# Antibody variants against a Fistulina hepatica DRBM domain-containing protein

The target is a DRBM domain-containing protein from Fistulina hepatica ATCC 64428.

Target sequence: MNNQHIDGSVRLNNYLQAKNRLNALNYEQYMEGPRNAPTWTVRVKIDGVVLGSASGRQIHIARDLAANQALETLIQAWGY

Starting Fv, numbered sequentially along each chain: VH: QVQLVQSGGGVVQPGRSLKLSCLASGYTFTDYYMNWVKQRPGRGLEWIGRIFPENGDTHYNQDFKDRFTISRDKSKNTLYLQMNSLRPEDTAVYYCARNTLLALADWGQGTLVTVSS VL: DIQMTQSPSTLSASVGDRVTITCKASENINQFLSWYQQKPGKAPKLLIYGISELRTGVPSRFSGSGSGTDFTLTISSLQPDDFATYYCGQISKGRWTFGQGTKVEVK

Computed backbone of the complex, before any changes:
């Protein structure tokens, strides 16, 4: 497991809260494949626009990866 | 309904100062970056800078930083643009605009500033 | 600074025409591309944000597309209310920049 992506959802929350924009955040998630071995996909939306997306066997890992992607996009646009 | 009502423009001589106002309503004023945007007659849009009203942090287009100051009064839900040492090229309509994270979503009606001898 | 170049600068069109306006960024940008409509004497009005998302209340004849450096605003069937100047805008490294504008006028 890659520790680089642990806490992605926490980091995104902190970033958005510092800008009073946590209410713009929405997580969209769905599963595909066999019920006994599903693949989870998580999409991170800001004001309805997907800024991050990831898939995996464990939903919380997929969520942290998608959140980190969205955070990197926000930082490129707005800075820290 | 978000509303941004602007005031404070007029005709001034070169070298003088002017302070523009933008009164915000219909949303929590401290929750959104607020911007000033310049439009010279017959020209396009030029971003001046922004402020985060909660803490007063500002970011400026370098072209304006030496003469223009953005501020706010949280108790009055009002955004300000202080313009000093005005020049004829500052003749323009000035807009305030509310930033959602992705766009300049709401705009004031604009304030004309005319700088002439 | 990222420069945004719109094409064309002026476009003559008739009601019912399909209108296409392009916006080119000087380097790759992300999803923070928006389109604005401005009529004479009026403030700009947000039409599209996040490249392709219509703001509530904007007619469905408007659409946005693109990625990387090349972005397009399309009006599928021009209406009398659509004669205006259009701007693209983007934010990168904390700075907004806009295209120079495209005036859509009566043919």
């Amino acid at each position: 497991m890659n520790n680089q992506h642990i806490d992605g959802s926490v980091r995104l929350n902190n970033y958005l809260q510092a800008k009073n924009r946590l209410n713009a955040l929405n997580y969209e998630q769905y599963m595909e494949g066999p019920r006994n071995a599903p693949t989870w996909t998580v999409r991170v939306k800001i004001d309805g626009v997907v800024l991050g997306s990831a898939s995996g066997r464990q939903i919380h890992i997929a969520r942290d990866l998608a959140a980190n992607q969205a955070l990197e996009t926000l930082i490129q646009a707005w800075g820290y | 309904q978000v509303q941004l009502v602007q005031s404070g423009g007029g005709v001034v001589q070169p070298g003088r100062s002017l302070k523009l106002s933008c009164l915000a309503s219909g949303y929590t004023f401290t929750d959104y970056y607020m911007n000033w945007v310049k439009q010279r007659p017959g020209r396009g849009l030029e971003w001046i800078g922004r402020i985060f009203p909660e803490n007063g942090d500002t970011h400026y287009n370098q072209d304006f930083k030496d003469r223009f100051t953005i501020s706010r009064d949280k108790s009055k839900n009002t955004l300000y643009l202080q313009m000093n040492s005005l020049r004829p090229e500052d003749t323009a309509v000035y807009y305030c605009a509310r930033n959602t994270l992705l766009a300049l979503a709401d705009w004031g009606q604009g304030t004309l500033v005319t700088v002439s001898s | 600074d990222i420069q945004m170049t719109q094409s064309p600068s002026t476009l003559s069109a008739s009601v019912g025409d399909r209108v296409t306006i392009t916006c080119k960024a000087s380097e790759n940008i992300n999803q923070f591309l928006s389109w604005y409509q401005q009529k004479p004497g009026k403030a700009p009005k947000l039409l599209i944000y996040g490249i392709s998302e219509l703001r509530t209340g904007v007619p469905s004849r408007f659409s946005g597309s693109g990625s990387g450096t090349d972005f397009t605003l399309t009006i599928s069937s021009l209406q009398p209310d659509d004669f205006a100047t259009y701007y693209c805008g983007q934010i990168s490294k904390g700075r907004w920049t806009f295209g120079q504008g495209t005036k859509v006028e009566v043919k």

All structures and changes in binding described here are computed predictions, not measurements.

## The heavy-chain loops and CDR-L3

The first variant combines VH Y32->F and VH F52->N. In the starting design, our reference, Y32 touches and hydrogen-bonds to target R21, while F52 rests against target K19. The model predicts essentially unaltered binding, so the reference stays. F32 still touches R21 without the hydrogen bond, and N52 makes no lasting contact. Either these losses matter little or the replacements offset each other.

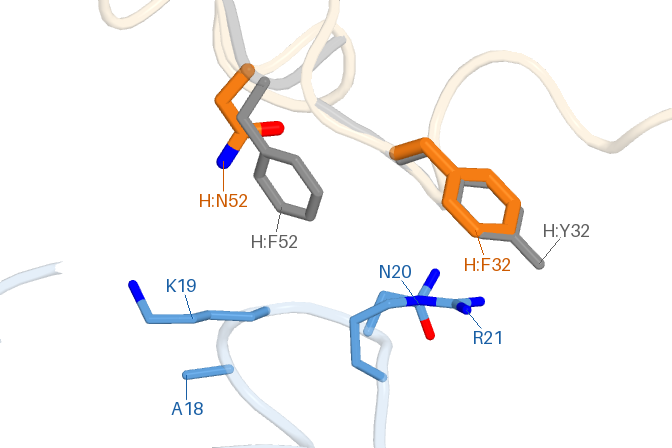
VH Y32->F and VH F52->N near target K19, N20 and R21, with old side chains gray, new ones orange and target residues blue. These views use one predicted model apiece and draw its polar contacts as dashes; only those that persist from model to model count as bonds in the text.

Next come VH D31->Q and VL K93->W. D31 hydrogen-bonds to target N20 and forms a salt bridge with target R21; K93 makes backbone-to-backbone hydrogen bonds with target Q76 and A77. For binding, the pair is predicted to be detrimental and is dropped. W93 keeps those bonds and adds contacts with target I75, Q76, G79 and Y80, but neutral Q31 cannot form the salt bridge. That loss may outweigh the added surface.

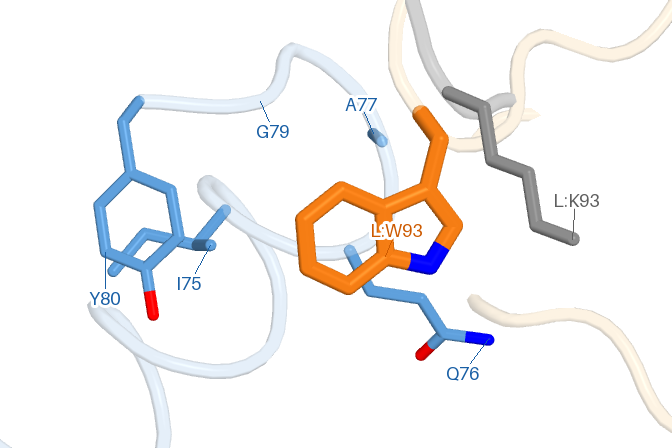
VL K93->W beside target I75, Q76, A77, G79 and Y80.

VL G50->T and VL G94->N replace two glycines: G50 grazes target V49, and G94 bonds backbone to backbone with target A77. In terms of predicted binding, this is a large step backward. The model cannot place the variant reliably on the target. One or both sites may need glycine's small size or backbone freedom.

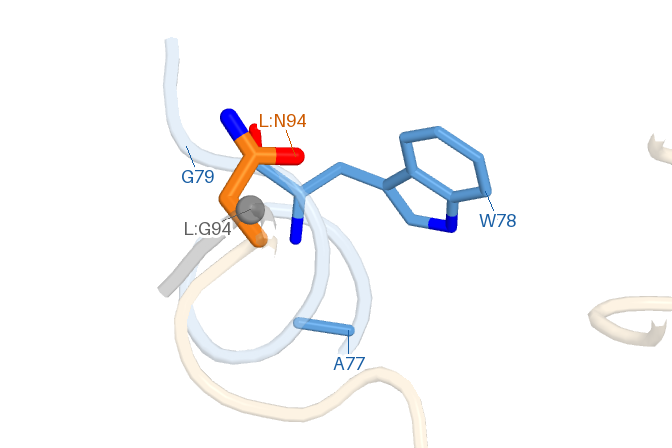
VL G94->N, overlaid on the reference pose, near target A77, W78 and G79.

VH D31->E lengthens the acid that pairs with target R21. It comes with VH L101->A, at a leucine that touches target R21 and I46 and hydrogen-bonds through its backbone to target W78. Together they leave the modelled hold on the target far looser, with no dependable binding arrangement. Since glutamate preserves the charge, the lost leucine bulk is a likely suspect, though it is not tested alone.

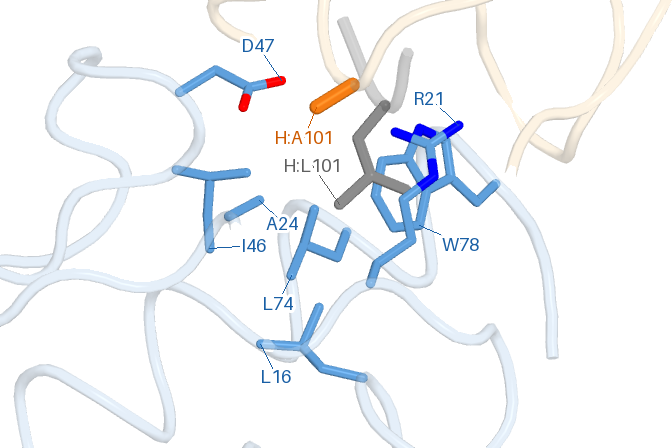
VH L101->A among target L16, R21, I46, L74 and W78.

## CDR-L1, CDR-L2 and their heavy-chain partners

VH Y33->R replaces a ring lying against target W78, and VL E53->Y replaces an acid lying against target V49. The computed binding call is improved, and this variant becomes the reference. Y53 keeps the V49 contact and hydrogen-bonds to the backbone of target V50. R33 meets target K19 despite their like charges. Elsewhere, VH T30 and L101 gain backbone hydrogen bonds, while VH D31 and Y32 lose hydrogen bonds. A ring plausibly suits the nonpolar V49 better than a carboxylate does, but the credit cannot be divided.

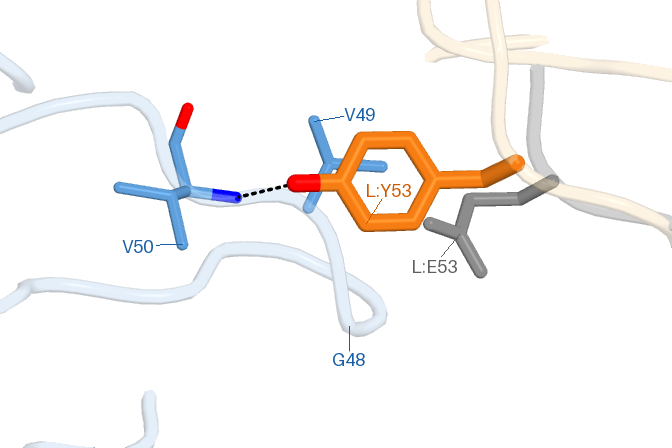
VL E53->Y beside target G48, V49 and V50.

The following variant carries VL F32->S and VL S92->I. F32 sits against T73, L74 and A77 on a target helix, and S92 only brushes target Q76 and A77. The model predicts impaired binding, and neither replacement is kept. I92 now leans on Q76, but S32 has no stable contact. The new contact probably cannot make up for the ring's coverage of the helix.

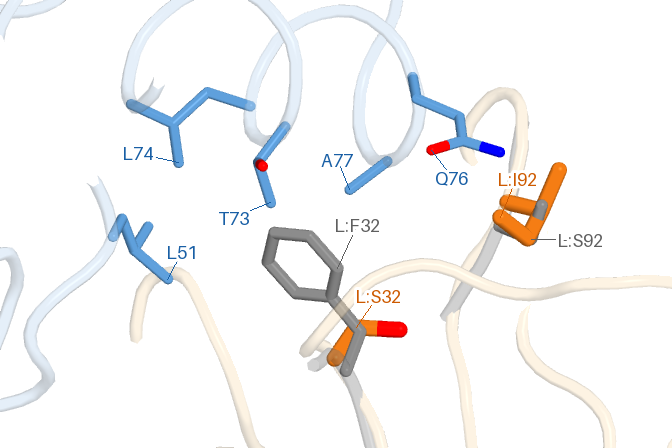
VL F32->S and VL S92->I near target T73, L74, Q76 and A77.

VL F32->Y adds a hydroxyl to that same ring, while VL N30->F replaces an asparagine that hydrogen-bonds to target Q76. For binding, the combination is predicted to be detrimental. Y32 hydrogen-bonds to target T73 and L74, and F30 touches T73, but the Q76 bond and the nonpolar contact with L74 disappear, as do several VH contacts. New hydrogen bonds may not repay the cost of burying a polar group and shifting the fit.

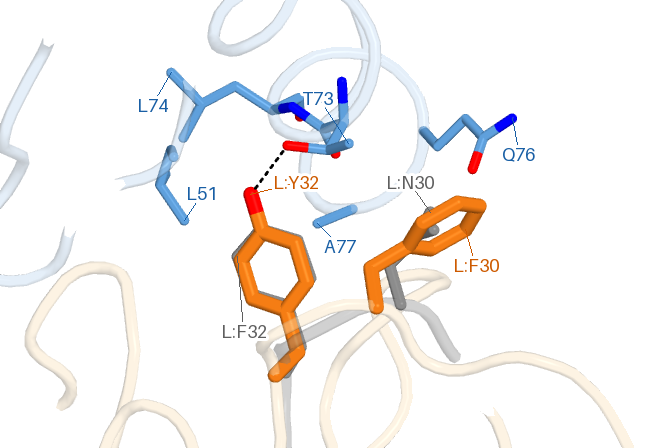
VL F32->Y and VL N30->F near target T73, L74, Q76 and A77.

VH Y32->W enlarges the ring resting on target R21, and VL F32->Q puts an amide in place of the ring on target T73, L74 and A77. In predicted binding, the variant falls far behind the reference, and its position on the target is uncertain. The result fits a need for phenylalanine at VL 32, although the tryptophan could also crowd the interface.

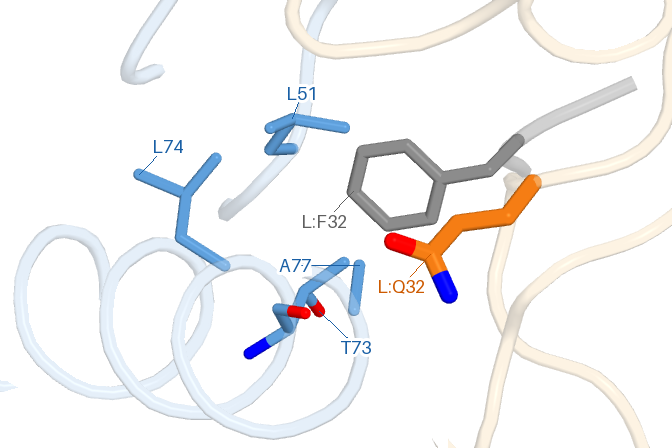
VL F32->Q beside target L51, T73, L74 and A77.

VH R50->Y changes a residue touching target W78, and VL Y49->W changes a framework residue touching target V49. They leave the predicted hold much looser, and the model settles on no trustworthy complex. Both introduce bulky rings at existing contacts, so crowding is possible, but there are no new contacts to confirm it.

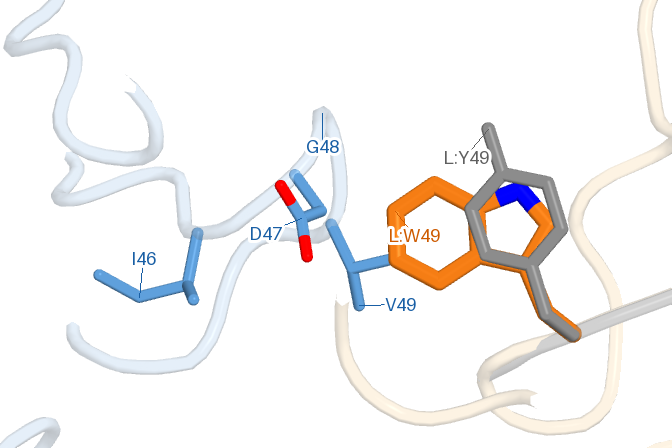
VL Y49->W, overlaid on the reference pose, near target I46, D47, G48 and V49.

Next are VH E54->Y, at an acid that hydrogen-bonds to target N20, and VH L102->S, at a leucine against target V49. The computed binding call is greatly weakened, with no reliable placement. Serine offers little to a nonpolar valine, and tyrosine may not reproduce the N20 bond; either could be responsible.

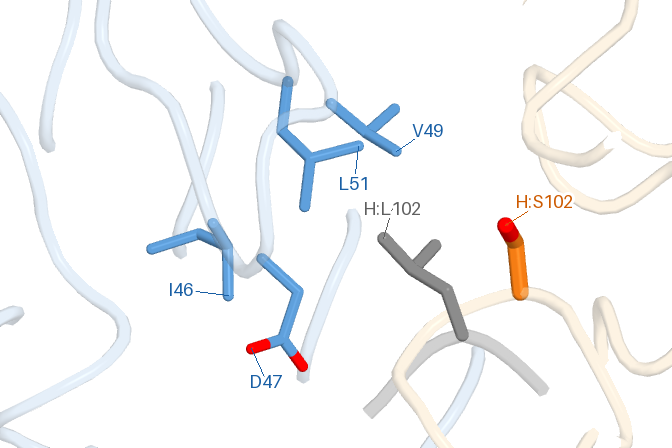
VH L102->S near target I46, D47, V49 and L51.

## CDR-H3, CDR-L3 and the region around target W78

VL Y49->H places a smaller ring at the contact with target V49, and VL K93->L changes the residue whose backbone binds target Q76 and A77. The model predicts about the same binding, so the reference is retained. H49 still touches V49, and L93 preserves the backbone bonds. VL 93 appears to work mainly through its main chain, which would explain why lysine is not required.

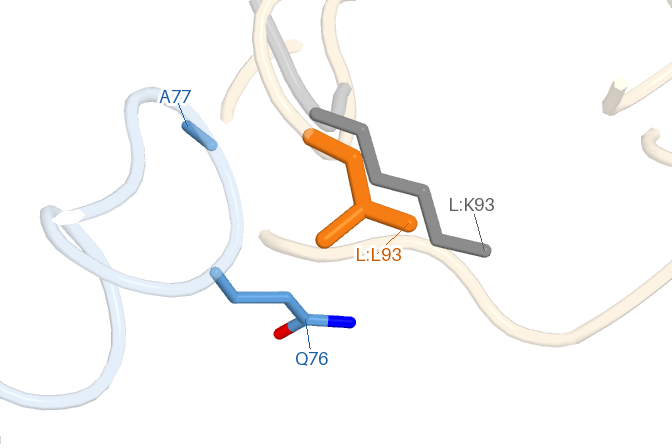
VL K93->L beside target Q76 and A77.

VL K93->V revisits that backbone contact, together with VH N99->M at an asparagine touching target W78. For binding, this pair is predicted to be strongly detrimental. M99 still meets W78, but V93 loses the backbone bonds and only skims target A77. VL I91 also leaves W78, and VH D31 and F52 lose contacts. Valine, which branches close to the backbone, may distort CDR-L3 where leucine does not, or the longer methionine may displace W78.

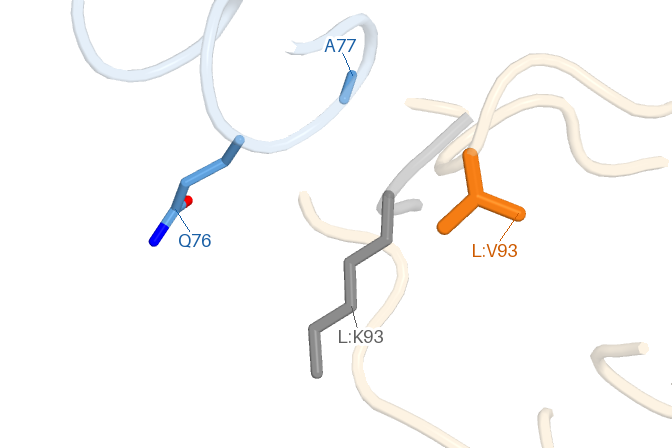
VL K93->V beside target Q76 and A77.

VH N99->S shortens the residue against target W78, alongside VH Y32->F at the ring on target R21. In terms of predicted binding, this is an improvement, and it becomes the reference. F32 stays on R21. S99 hardly reaches W78, but VL W96 now meets it, although VH L101 and VL Y53 lose hydrogen bonds. Serine may make room for the two tryptophans to approach. The earlier variant with VH Y32->F was about even, which hints at serine's role without isolating it.

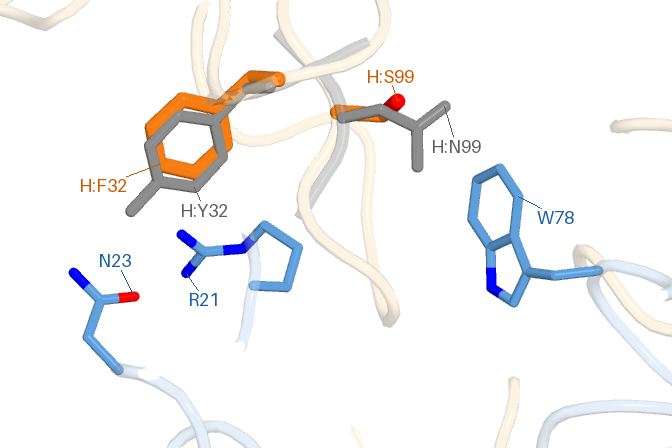
VH Y32->F and VH N99->S with target R21, N23 and W78.

VH R33->D reverses the charge of a residue that touches target K19 and W78 and hydrogen-bonds to the K19 backbone. With it comes VL Y53->F, at the ring against target G48 and V49. They leave the modelled hold tighter, and both enter the reference. F53 keeps the same contacts, while D33 makes only a glancing one with W78. Removing a positive charge from beside K19 is a plausible reason, although D33 forms no salt bridge here and the lost hydroxyl may also matter.

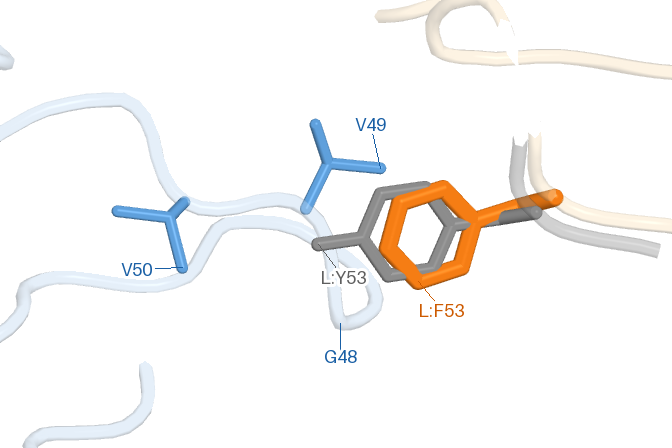
VL Y53->F beside target G48, V49 and V50.

VH D33->W and VL W96->N both concern target W78, which D33 skims and W96 lies against. The computed binding call is sharply weakened, and the model finds no convincing arrangement. Asparagine cannot supply the broad aromatic surface of W96, and a tryptophan at VH 33 apparently does not substitute for it.

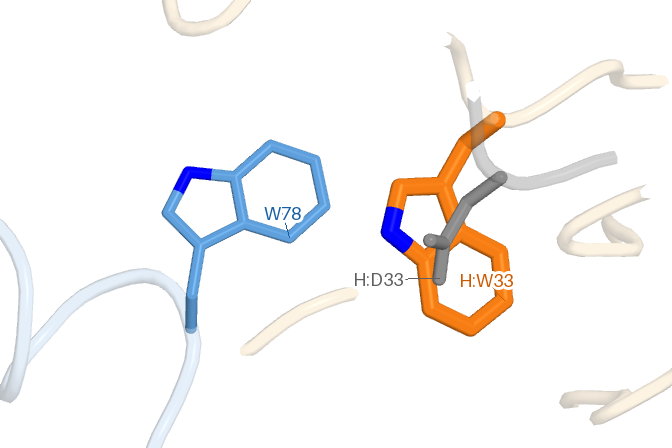
VH D33->W near target W78.

## The rim and center of the interface

VH F52->D replaces the ring against target K19 and N20, and VL N30->G removes a side chain that touches target T73 and hydrogen-bonds to target Q76. The model predicts impaired binding, and the variant is set aside. Neither new residue keeps a steady contact. VH D33 gains a salt bridge with target R21, but VH D31 and E54 let go of N20. Because an earlier variant tolerated losing F52, the loss of N30 or the added negative charge may matter more.

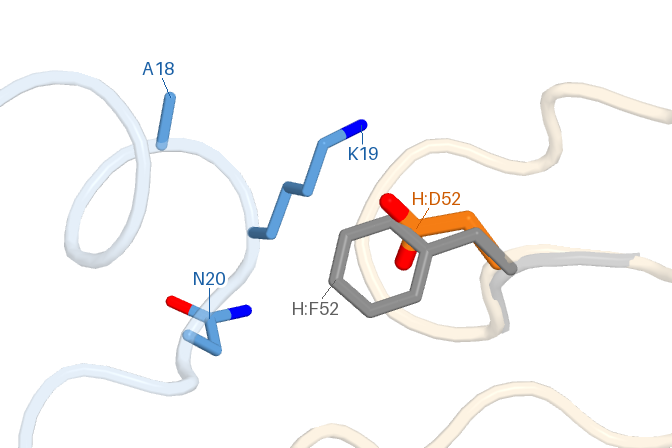
VH F52->D near target A18, K19 and N20.

VH L101->A and VL I91->V trim two nonpolar side chains: L101 touches target R21, I46 and W78, and I91 touches target A77 and W78. For binding, the trimming is predicted to be detrimental. A101 retains only its backbone hydrogen bond to W78, and V91 keeps W78 but loses A77. The shorter side chains probably leave this region underfilled.

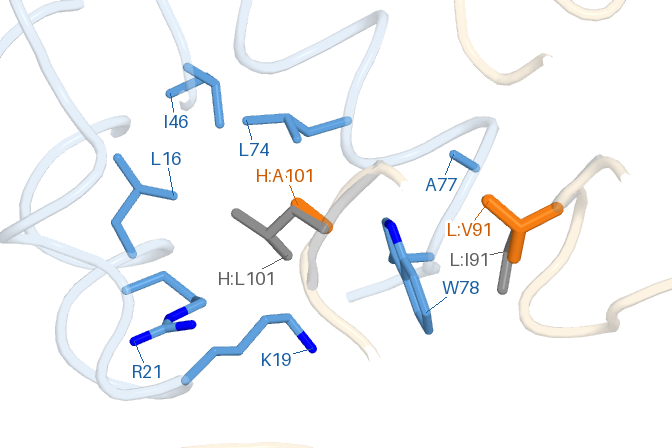
VH L101->A and VL I91->V among target R21, I46, A77 and W78.

VH L101->H puts a polar ring at the contact with target R21, I46 and W78, while VL F32->D replaces the ring on target L51, T73, L74 and A77. In predicted binding, this is a major step backward, with no credible placement on the target. Both replacements bring polar groups to largely nonpolar surfaces, where shedding water is likely to be costly.

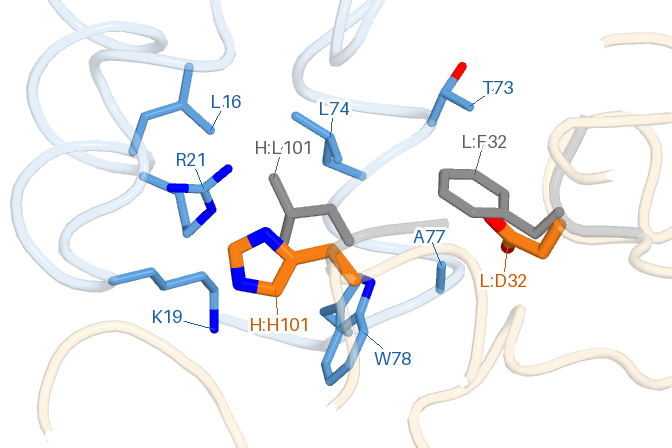
VH L101->H and VL F32->D, overlaid on the reference pose, near target R21, T73, L74, A77 and W78.

## What the target asks of a binder

The best design carries VH Y32->F, VH Y33->D, VH N99->S and VL E53->F. It is predicted to bind far better than the starting design, and its interface is modelled with confidence.

Final sequence: VH: QVQLVQSGGGVVQPGRSLKLSCLASGYTFTDFDMNWVKQRPGRGLEWIGRIFPENGDTHYNQDFKDRFTISRDKSKNTLYLQMNSLRPEDTAVYYCARSTLLALADWGQGTLVTVSS VL: DIQMTQSPSTLSASVGDRVTITCKASENINQFLSWYQQKPGKAPKLLIYGISFLRTGVPSRFSGSGSGTDFTLTISSLQPDDFATYYCGQISKGRWTFGQGTKVEVK

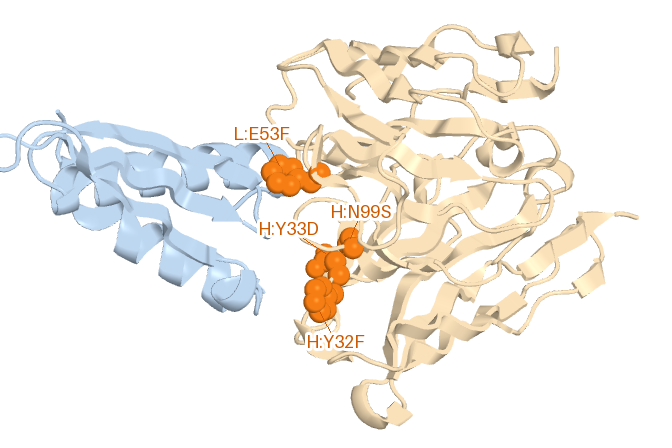
The whole final complex, with the target pale blue, the binder pale orange and side chains that differ from the start as orange spheres.

Because the replacements came in pairs, preferences at single positions are inferences. The predictions favor nonpolar coverage of the target's center: leucine at VH 101 against I46 and W78, phenylalanine at VL 32 against L51, T73, L74 and A77, and VL I91 and W96 against W78, with a small serine nearby at VH 99. Target V49 is best served by VH L102 and rings at VL 49 and 53.

At the edges, the predictions favor keeping the backbone bonds from VL 93 and G94 to target Q76 and A77, and the hydrogen bonds from VL N30 to target Q76 and VH E54 to target N20. Beside target K19 to R21, they favor phenylalanine at VH 32 and aspartate at VH 31 and 33.

They argue against shrinking VH L101 or VL F32, making either more polar, replacing the VL 50 and 94 glycines together, or combining valine at VL 93 with methionine at VH 99. Extra bulk also deserves caution: every variant that introduces a tryptophan is predicted to bind worse.